# Tuning an antibody Fv against a STAS-like protein from Pasteurella multocida

The target, a STAS-like domain-containing protein: MKRKQMTNEIKIYVKDFSDDPFGRDDNDGPFNGDKFRREYLSDAFKKFDKIIVDFDGLQAFPGTSFIGSAFVGLMTIDKIPYQTILSKLEVLPKDSVYPETVKIILNTQRHLTIGRL

The starting Fv: VH: DVQLQESGPSLVKPSQTLSLTCSVTGDSIAENFYSWIRKFPGNRLEYMGFVLFGIRIHYNPSLKSRISITRDTSKNQYYLDLNSVTTEDTATYYCANMRTPYWGQGTLVTVSA VL: DIVLTQSPATLSVTPGNSVSLSCRASQSVSNNLHWYQQKSHESPRLLIKYAKKLESGIPSRFSGSGSGTDFTLSINSVETEDFGMYFCQQEYTKNLTFGGGTKLEIK

The predicted pose of the binder on its target:
């Protein structure tokens, strides 16, 4: 029997947080991107080699404020390097616009992982 | 208060390039999903492609060899070029933001010798 | 890639009666199925998003149901302004597709 190194992974369904998430932080509403990052993403990126985030089943597109606060916050608040996020993160549904939306938002803000005040 | 307006020629000859402009007011094309869609005389709608956040462009695979979508964020405009047109490309062409959504009024382009 | 088949192609109805329009997808689109209305000489108008969510400003006589591959648009007590074309549209994949449409016409 040949053993391979196993990748530790977690799958996170955005709809388990909310089926209508939106906004940046608590000023915008209770199911916002900062809260999703704190409750679902922050620990996952520290503990797992692969993080799968699945956007299927929502009742609205969550908007760029939600996605930005959730994913860019990993760089700016959790201090996780951009390349580490790219290497660990997979976004589903694969053929939807979500993978490219998240990647564009992260890439546009990639400079923000350089030293915080 | 977002408005989209298609502009360009109403008549194009076969084998030429169909070129259209979408002018957007009240929203930034760099911050949204902007598409080209066309309606054929038989009321069939066809999605042609989109610009994602002014950066990434996706094309309908059936058109990929002939279509080009570009943008100019300083003018808040995006563009459609469809090469090597035939009479089967006669349609009403719409620009749209599919998320809010907003649609232009459409422009009829006839491809005829 | 994903084919949306609408039936019937034409539906004749007397104002005041109710109708149902069908949209079937060639593979699952989950809830990522939207309904548009298009009247003559007008741009398409979104009615229902994500299979069931009524768009702001659309009359409550419109409703949507279904998930996966089978979807229905219902119009309760059709009014004269409702006549025109109806399209389903999927955004489950980046290659967005429309159904062939149902023409709703006066009987």
């Amino acid at each position: 029997m040949k053993r391979k190194q196993m990748t530790n992974e977690i799958k996170i369904y955005v709809k388990d947080f909310s089926d209508d998430p939106f906004g940046r932080d608590d000023n915008d509403g209770p199911f916002n991107g900062d809260k999703f990052r704190r409750e679902y993403l922050s620990d996952a990126f520290k503990k797992f080699d692969k993080i799968i985030v699945d956007f299927d089943g929502l009742q609205a597109f969550p908007g760029t404020s939600f996605i930005g606060s959730a994913f860019v916050g990993l760089m700016t608040i959790d201090k996780i390097p951009y390349q580490t996020i790219l290497s660990k993160l997979e976004v589903l549904p694969k053929d939807s616009v979500y993978p490219e939306t998240v990647k564009i938002i992260l890439n546009t803000q990639r400079h923000l992982t350089i030293g915080r005040l | 208060d977002v408005q989209l307006q298609e502009s360009g020629p109403s008549l194009v000859k076969p084998s030429q390039t169909l070129s259209l402009t979408c002018s957007v007011t009240g929203d930034s094309i760099a911050e949204n999903f902007y598409s080209w869609i066309r309606k054929f005389p038989g009321n069939r709608l066809e999605y042609m492609g989109f610009v994602l956040f002014g950066i990434r462009i996706h094309y309908n695979p059936s058109l990929k060899s002939r279509i080009s979508i570009t943008r100019d964020t300083s003018k808040n405009q995006y563009y459609l070029d469809l090469n090597s047109v035939t009479t089967e490309d006669t349609a009403t062409y719409y620009c749209a933001n599919m998320r809010t959504p907003y649609w232009g009024q459409g422009t009829l382009v006839t491809v005829s010798a | 890639d994903i084919v949306l088949t609408q039936s019937p192609a034409t539906l004749s109805v007397t104002p005041g009666n109710s109708v149902s329009l069908s949209c079937r997808a060639s593979q699952s689109v989950s809830n990522n199925l939207h309904w548009y209305q298009q009247k003559s000489h007008e741009s398409p108008r979104l009615l229902i998003k994500y299979a069931k969510k009524l768009e702001s400003g659309i009359p409550s006589r419109f409703s949507g149901s279904g998930s996966g591959t089978d979807f229905t648009l219902s119009i309760n007590s059709v009014e004269t302004e409702d006549f025109g074309m109806y399209f389903c549209q999927q955004e489950y994949t980046k290659n967005l597709t429309f159904g062939g449409g149902t023409k709703l016409e006066i009987k």

Numbering runs sequentially along each chain rather than following an antibody scheme. All structures and effects here were computed by comparing predicted interfaces, and nothing was measured.

The site combined a largely hydrophobic helical face with several loops. In the starting model, the heavy chain covered the helical side, including target Thr64, Val97, Glu100, Thr101 and Ile104, and reached the loop residue Phe61. The light chain lay mainly over target Asp20 and the loop stretches Asp56 to Phe61 and Pro93 to Ser96. The starting Fv served as the first lead.

## Round 1: light-chain p.Tyr92Phe

This CDR-L3 substitution came out far behind in the prediction. Tyr92 had rested against target Pro93, but with phenylalanine the Fv could not be placed reliably. Aromatic rings suit the flat face of proline, and only the hydroxyl was removed. That group may therefore have mattered, although it had no identified hydrogen bond to the target.

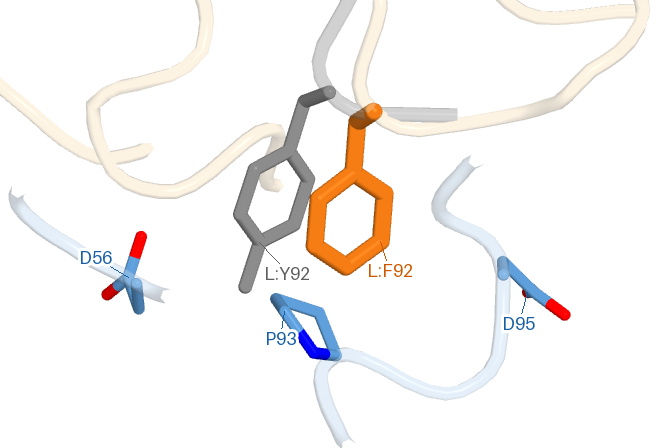
Light-chain p.Tyr92Phe, with the old side chain in gray, the new one in orange, and target Asp56, Pro93 and Asp95 in blue. Dashes in these pictures mark polar contacts in a single prediction; only those that persist from model to model count as bonds in the text.

## Round 2: heavy-chain p.Pro101Leu

Predicted binding was weaker with leucine at this CDR-H3 position. Pro101 had no persistent contact with the target, and the variant gave no trustworthy binding geometry, so contacts could not explain the result. Proline restricts the backbone and may have helped shape the loop carrying heavy-chain Arg99, which lay against target Phe61.

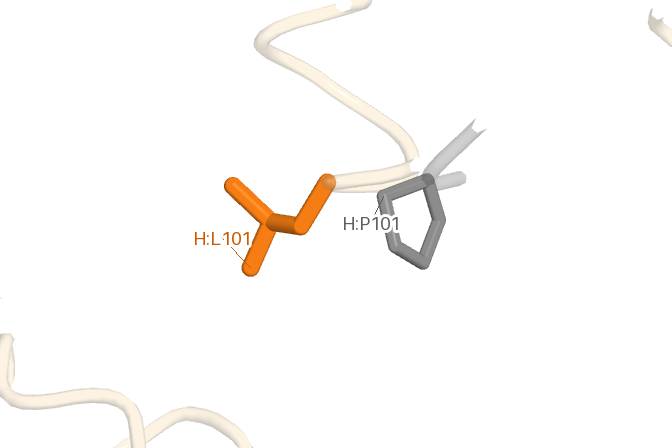
Heavy-chain p.Pro101Leu overlaid on the earlier pose, with no target residue near enough to draw.

## Round 3: heavy-chain p.Ile55Met

Methionine here in CDR-H2 was predicted to be deleterious. Ile55 had only grazed target Ile104 and Thr108, yet replacing it left the docking uncertain. Methionine is also hydrophobic, but it is longer, more flexible and unbranched, so shape was plausibly the problem.

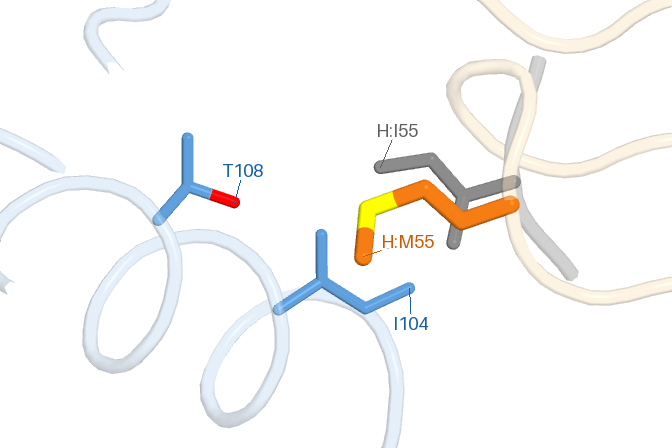
Heavy-chain p.Ile55Met beside target Ile104 and Thr108.

## Round 4: light-chain p.Tyr92Met

This variant fell well behind the current lead in the prediction. The CDR-L3 tyrosine's contact with target Pro93 again gave way to an unreliable model of the complex. Together with the phenylalanine result, this suggested that a large nonpolar side chain was not enough here.

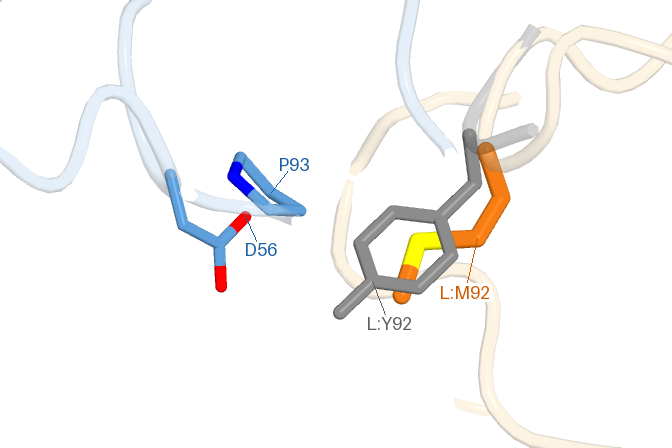
Light-chain p.Tyr92Met superimposed on the earlier pose, near target Asp56 and Pro93.

## Round 5: heavy-chain p.Phe53Leu

Leucine at this CDR-H2 position came out ahead in the prediction, and the variant became the current lead. Phe53 had touched target Thr64, Thr101 and Ile104. Leu53 gave up Thr64, kept the other two and reached Ile105. A branched aliphatic side chain probably nestled against the neighbouring helical isoleucines better than a broad, rigid ring did.

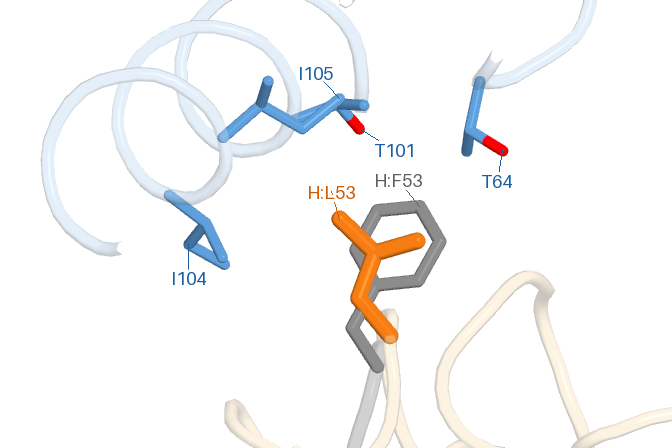
Heavy-chain p.Phe53Leu among target Thr64, Thr101, Ile104 and Ile105.

## Round 6: heavy-chain p.Glu31Lys

The charge reversal in CDR-H1 was predicted to be neutral and was not kept. Glu31 had hydrogen-bonded to target Thr64 through its own backbone, whereas Lys31 merely brushed that residue. Apparently neither this bond nor the sign of the charge counted for much.

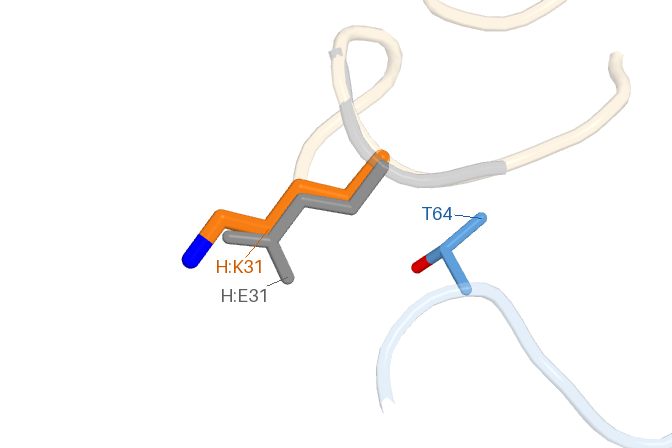
Heavy-chain p.Glu31Lys next to target Thr64.

## Round 7: heavy-chain p.Ile55Val

Predicted binding was stronger with valine, which was carried forward alongside heavy-chain Leu53. Where Ile55 had skimmed target Ile104 and Thr108, Val55 settled properly against Ile104. Valine keeps isoleucine's beta branch with one carbon fewer, which may have let CDR-H2 sit more snugly on the helix. The same preference for compactness would account for the methionine result.

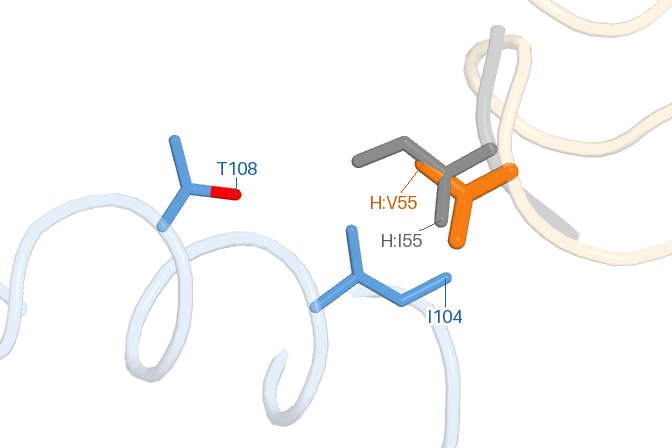
Heavy-chain p.Ile55Val with target Ile104 and Thr108.

## Round 8: light-chain p.Lys53Thr

This CDR-L2 substitution was predicted to be strongly deleterious. Lys53 had formed a salt bridge with target Asp20 in the starting model, but in the current lead it made only glancing contact with Asp20 and Gln59. Thr53 kept just the faint touch on Gln59, and heavy-chain His58 lost its hydrogen bond to target Glu100. Threonine may have been too short for this spot, though such light contacts hardly explained the size of the drop.

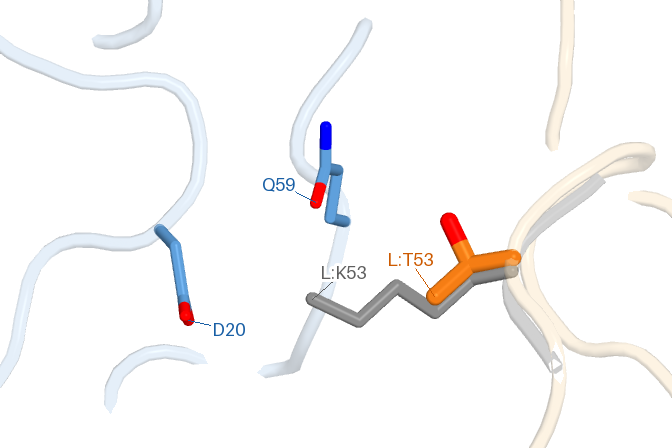
Light-chain p.Lys53Thr with target Asp20 and Gln59.

## Round 9: heavy-chain p.Leu52Thr

The prediction put threonine far behind at this CDR-H2 position. Leu52 had lain across target Glu100 and Ile104, one helical turn apart, while the variant had no dependable placement. A shorter, more polar side chain presumably could not cover Ile104 and the aliphatic stem of Glu100 in the same way.

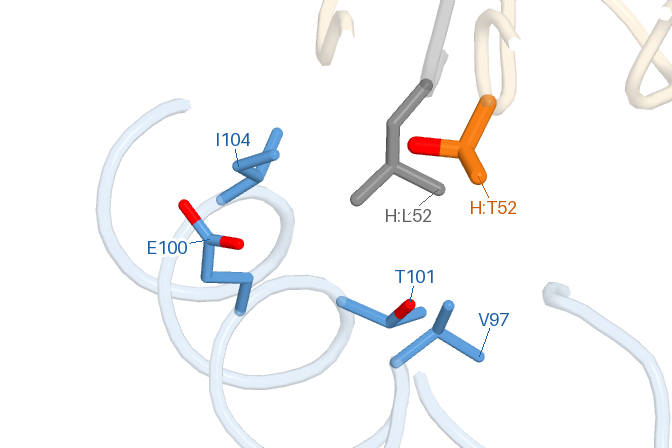
Heavy-chain p.Leu52Thr laid onto the earlier pose, with target Val97, Glu100, Thr101 and Ile104.

## Round 10: light-chain p.Tyr92Gly

Predicted binding was much weaker with glycine, and the docking was again unresolved. The substitution removed the whole side chain that had covered target Pro93, and it probably loosened CDR-L3 too. Since phenylalanine and methionine had also fared badly, the position seemed to need tyrosine's combination of ring and hydroxyl.

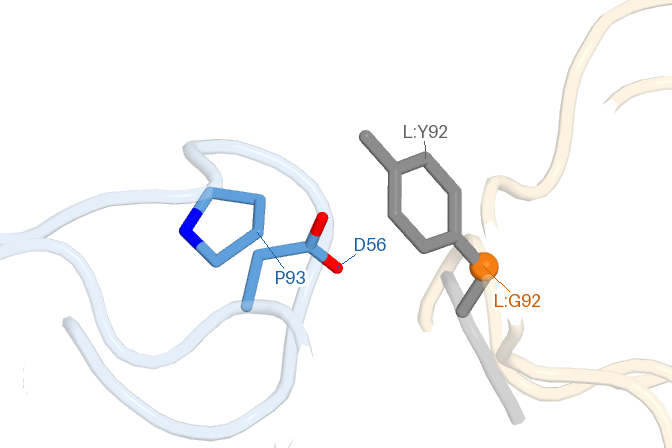
Light-chain p.Tyr92Gly near target Asp56 and Pro93.

## Round 11: light-chain p.Tyr50Leu

Leucine came out behind in the prediction. In CDR-L2, Tyr50 had leaned on target Gln59 and Ala60 and hydrogen-bonded to the backbone of Phe61. Leu50, whose side chain cannot make that bond, contacted target Gly57, Leu58 and Gln59 instead.

The surroundings rearranged as well. Heavy-chain Phe33 gained contact with target Phe61, light-chain Lys49 met target Gln59, and light-chain Lys53 paired with target Asp19. Meanwhile, light-chain Asn31 lost its hold on target Gly57 and the Leu58 backbone, and light-chain Lys94 left target Val97. The tyrosine likely kept this loop in register, a role the new contacts did not replace.

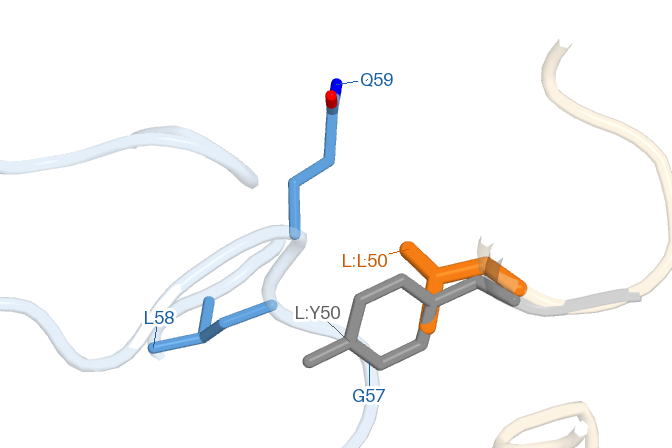
Light-chain p.Tyr50Leu with target Gly57, Leu58 and Gln59, the old binder overlaid on the new pose.

## Round 12: heavy-chain p.His58Tyr / light-chain p.Lys53Arg

Together these were predicted to be beneficial, and both entered the current lead. In CDR-H2, His58 had hydrogen-bonded to target Glu100, which Tyr58 only grazed. In CDR-L2, the marginal contacts of Lys53 were replaced by an arginine that formed a salt bridge with target Asp20, lay along Gln59 and hydrogen-bonded to the Gln59 backbone.

Elsewhere, heavy-chain Phe33 picked up target Phe61, while light-chain Lys94 lost its packing against target Asp95 and its salt bridge with Glu100. Arginine's long reach and broad guanidinium group suited the polar loops, but neither substitution was tried alone, so the gain belonged to the pair.

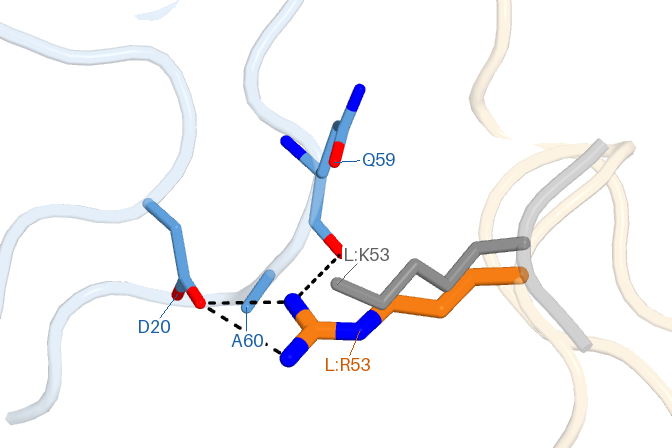
Light-chain p.Lys53Arg with target Asp20, Gln59 and Ala60.

## Round 13: heavy-chain p.Phe50Tyr / p.Leu52Met

This CDR-H2 pair came out far behind in the prediction. Tyr50 kept the contact Phe50 had made with target Val97 and added a hydrogen bond to Glu100. Met52 kept leucine's contacts with target Glu100 and Ile104 and added Thr101. Heavy-chain Phe33 also reached target Thr101 and heavy-chain Arg56 reached target Ile104, while light-chain Arg53 stopped packing against target Gln59.

Those mostly added contacts did not explain the loss. Crowding or the cost of burying a hydroxyl could have contributed, but neither substitution could be singled out.

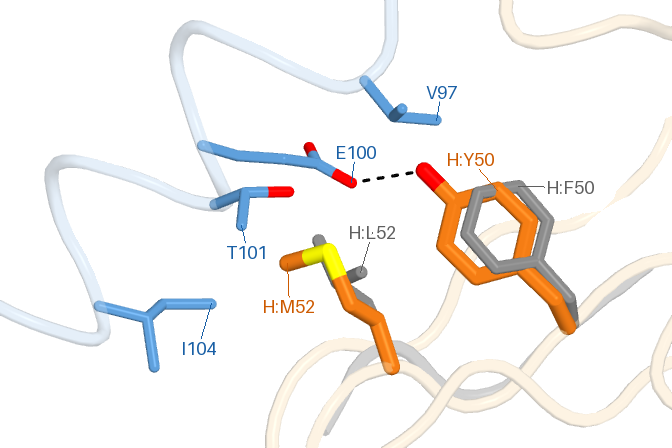
Heavy-chain p.Phe50Tyr / p.Leu52Met with target Val97, Glu100, Thr101 and Ile104.

## Round 14: heavy-chain p.Phe50His

Histidine was predicted to be highly deleterious. Phe50 had pressed on target Val97, whereas His50 held no lasting contact with the target, and heavy-chain Phe33 lost target Phe61. The smaller, polar ring was probably a poor partner for valine. Both variants that made position 50 more polar did badly, though only this one isolated the position.

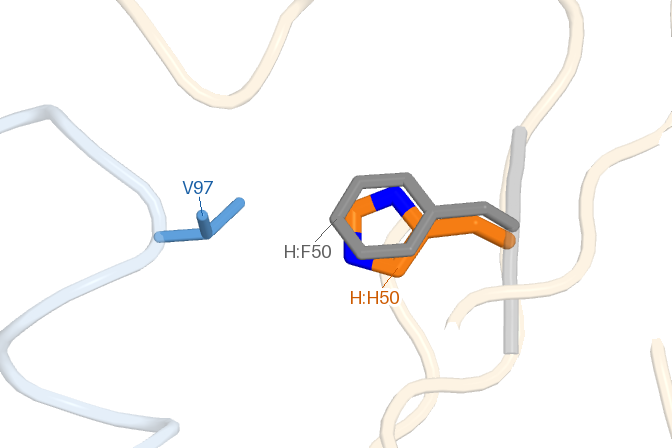
Heavy-chain p.Phe50His facing target Val97.

## Round 15: heavy-chain p.Tyr58Arg

With arginine here, predicted binding was far weaker. Tyr58 had been just within reach of target Glu100, and the variant yielded no credible arrangement, leaving the cause unclear. Although an acid lay nearby, heavy-chain Arg56 already paired with it. Another positive charge may have been unwelcome, or CDR-H2 may have needed a ring here, as histidine and tyrosine both supplied.

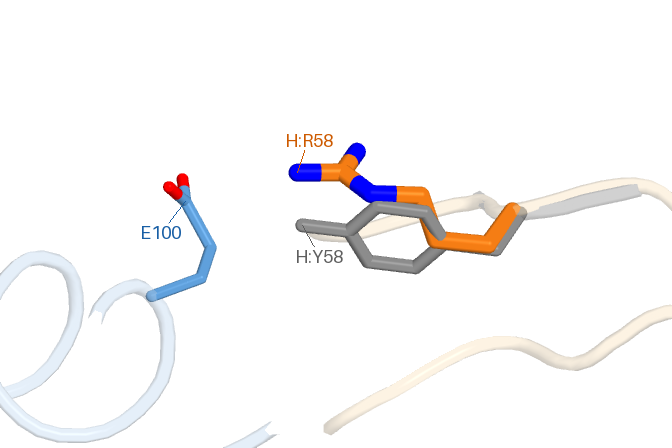
Heavy-chain p.Tyr58Arg placed on the earlier pose beside target Glu100.

## Round 16: light-chain p.Asn31Leu

This CDR-L1 substitution finished level with the current lead in the prediction and was not adopted. Asn31 had sat against target Gly57 and hydrogen-bonded to the Leu58 backbone. Leu31 only skimmed target Gly57, Leu58 and Gln59, while heavy-chain Tyr58 closed onto target Glu100. Either that contact compensated, or the hydrogen bond offered little advantage over bonding to water.

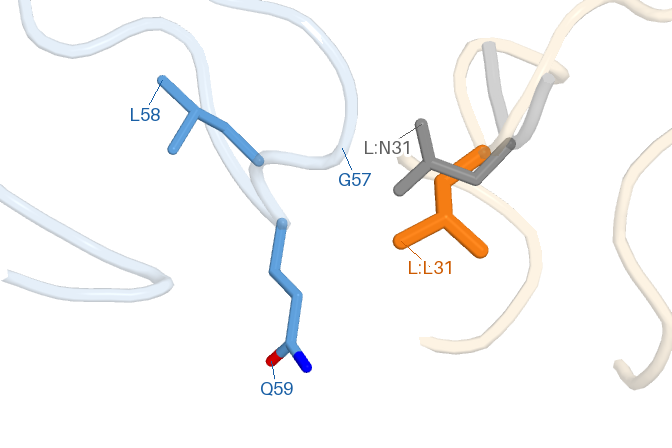
Light-chain p.Asn31Leu along target Gly57, Leu58 and Gln59.

## Round 17: light-chain p.Arg53Tyr

Tyrosine was predicted to be neutral, so arginine stayed. Tyr53 kept the packing against target Gln59 but lost both the salt bridge to Asp20 and the hydrogen bond to the Gln59 backbone. Positive charge thus appeared dispensable at this CDR-L2 position. Taken with the threonine result, this pointed to side-chain size and reach as the more important properties.

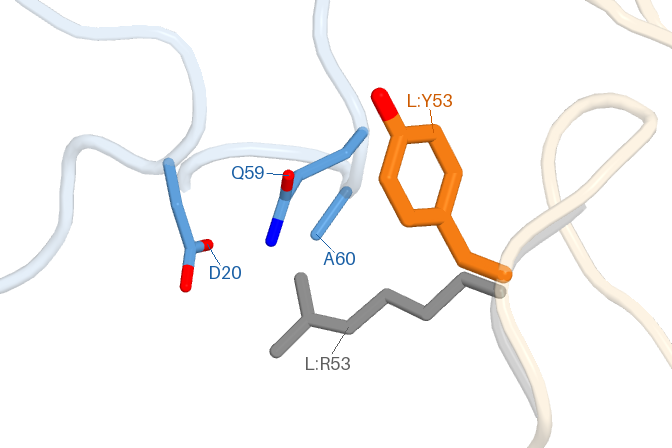
Light-chain p.Arg53Tyr with target Asp20, Gln59 and Ala60.

## The resulting Fv

The best design overall was the lead from round 12: VH: DVQLQESGPSLVKPSQTLSLTCSVTGDSIAENFYSWIRKFPGNRLEYMGFVLLGVRIYYNPSLKSRISITRDTSKNQYYLDLNSVTTEDTATYYCANMRTPYWGQGTLVTVSA VL: DIVLTQSPATLSVTPGNSVSLSCRASQSVSNNLHWYQQKSHESPRLLIKYAKRLESGIPSRFSGSGSGTDFTLSINSVETEDFGMYFCQQEYTKNLTFGGGTKLEIK

It carried heavy-chain p.Phe53Leu / p.Ile55Val / p.His58Tyr and light-chain p.Lys53Arg. It came out far ahead of the starting Fv in the prediction, and its interface was modelled with confidence.

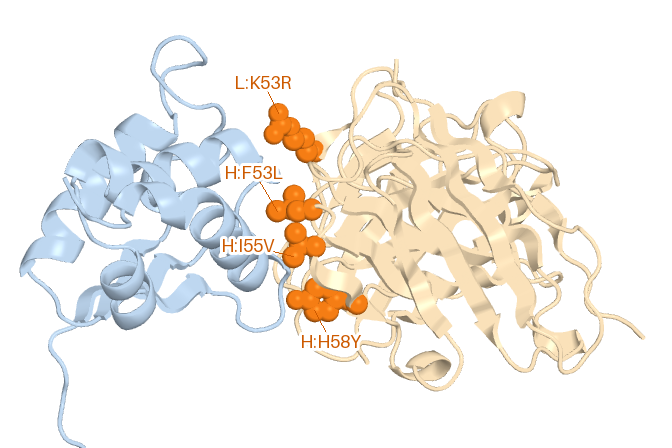
The whole final complex, with the target in pale blue, the Fv in pale orange and the side chains that differ from the start as orange spheres.

## What this target wants from a binder

On the helical face, the predictions favor closely fitted hydrophobic side chains: heavy-chain Leu52, Leu53 and Val55 around target Ile104 and Ile105, and heavy-chain Phe50 on target Val97. Heavy-chain Phe33 and Arg99 covered target Phe61, and heavy-chain Arg56 paired with target Glu100, though these residues were never varied.

Over the loops, the predictions favor light-chain Tyr92 on target Pro93, light-chain Tyr50 bonding to the target Phe61 backbone, and a large residue such as arginine or tyrosine at light-chain 53, against target Gln59. Position 31 of each chain tolerated the one replacement tried.

They argue against polar replacements at heavy-chain 50 and 52, methionine at heavy-chain 55, arginine at heavy-chain 58, leucine in place of heavy-chain Pro101, and a short side chain at light-chain 53. Giving up either of the tyrosines at light-chain 50 and 92 was also costly. Overall, good fit was a better guide to predicted binding than extra contacts or extra charge.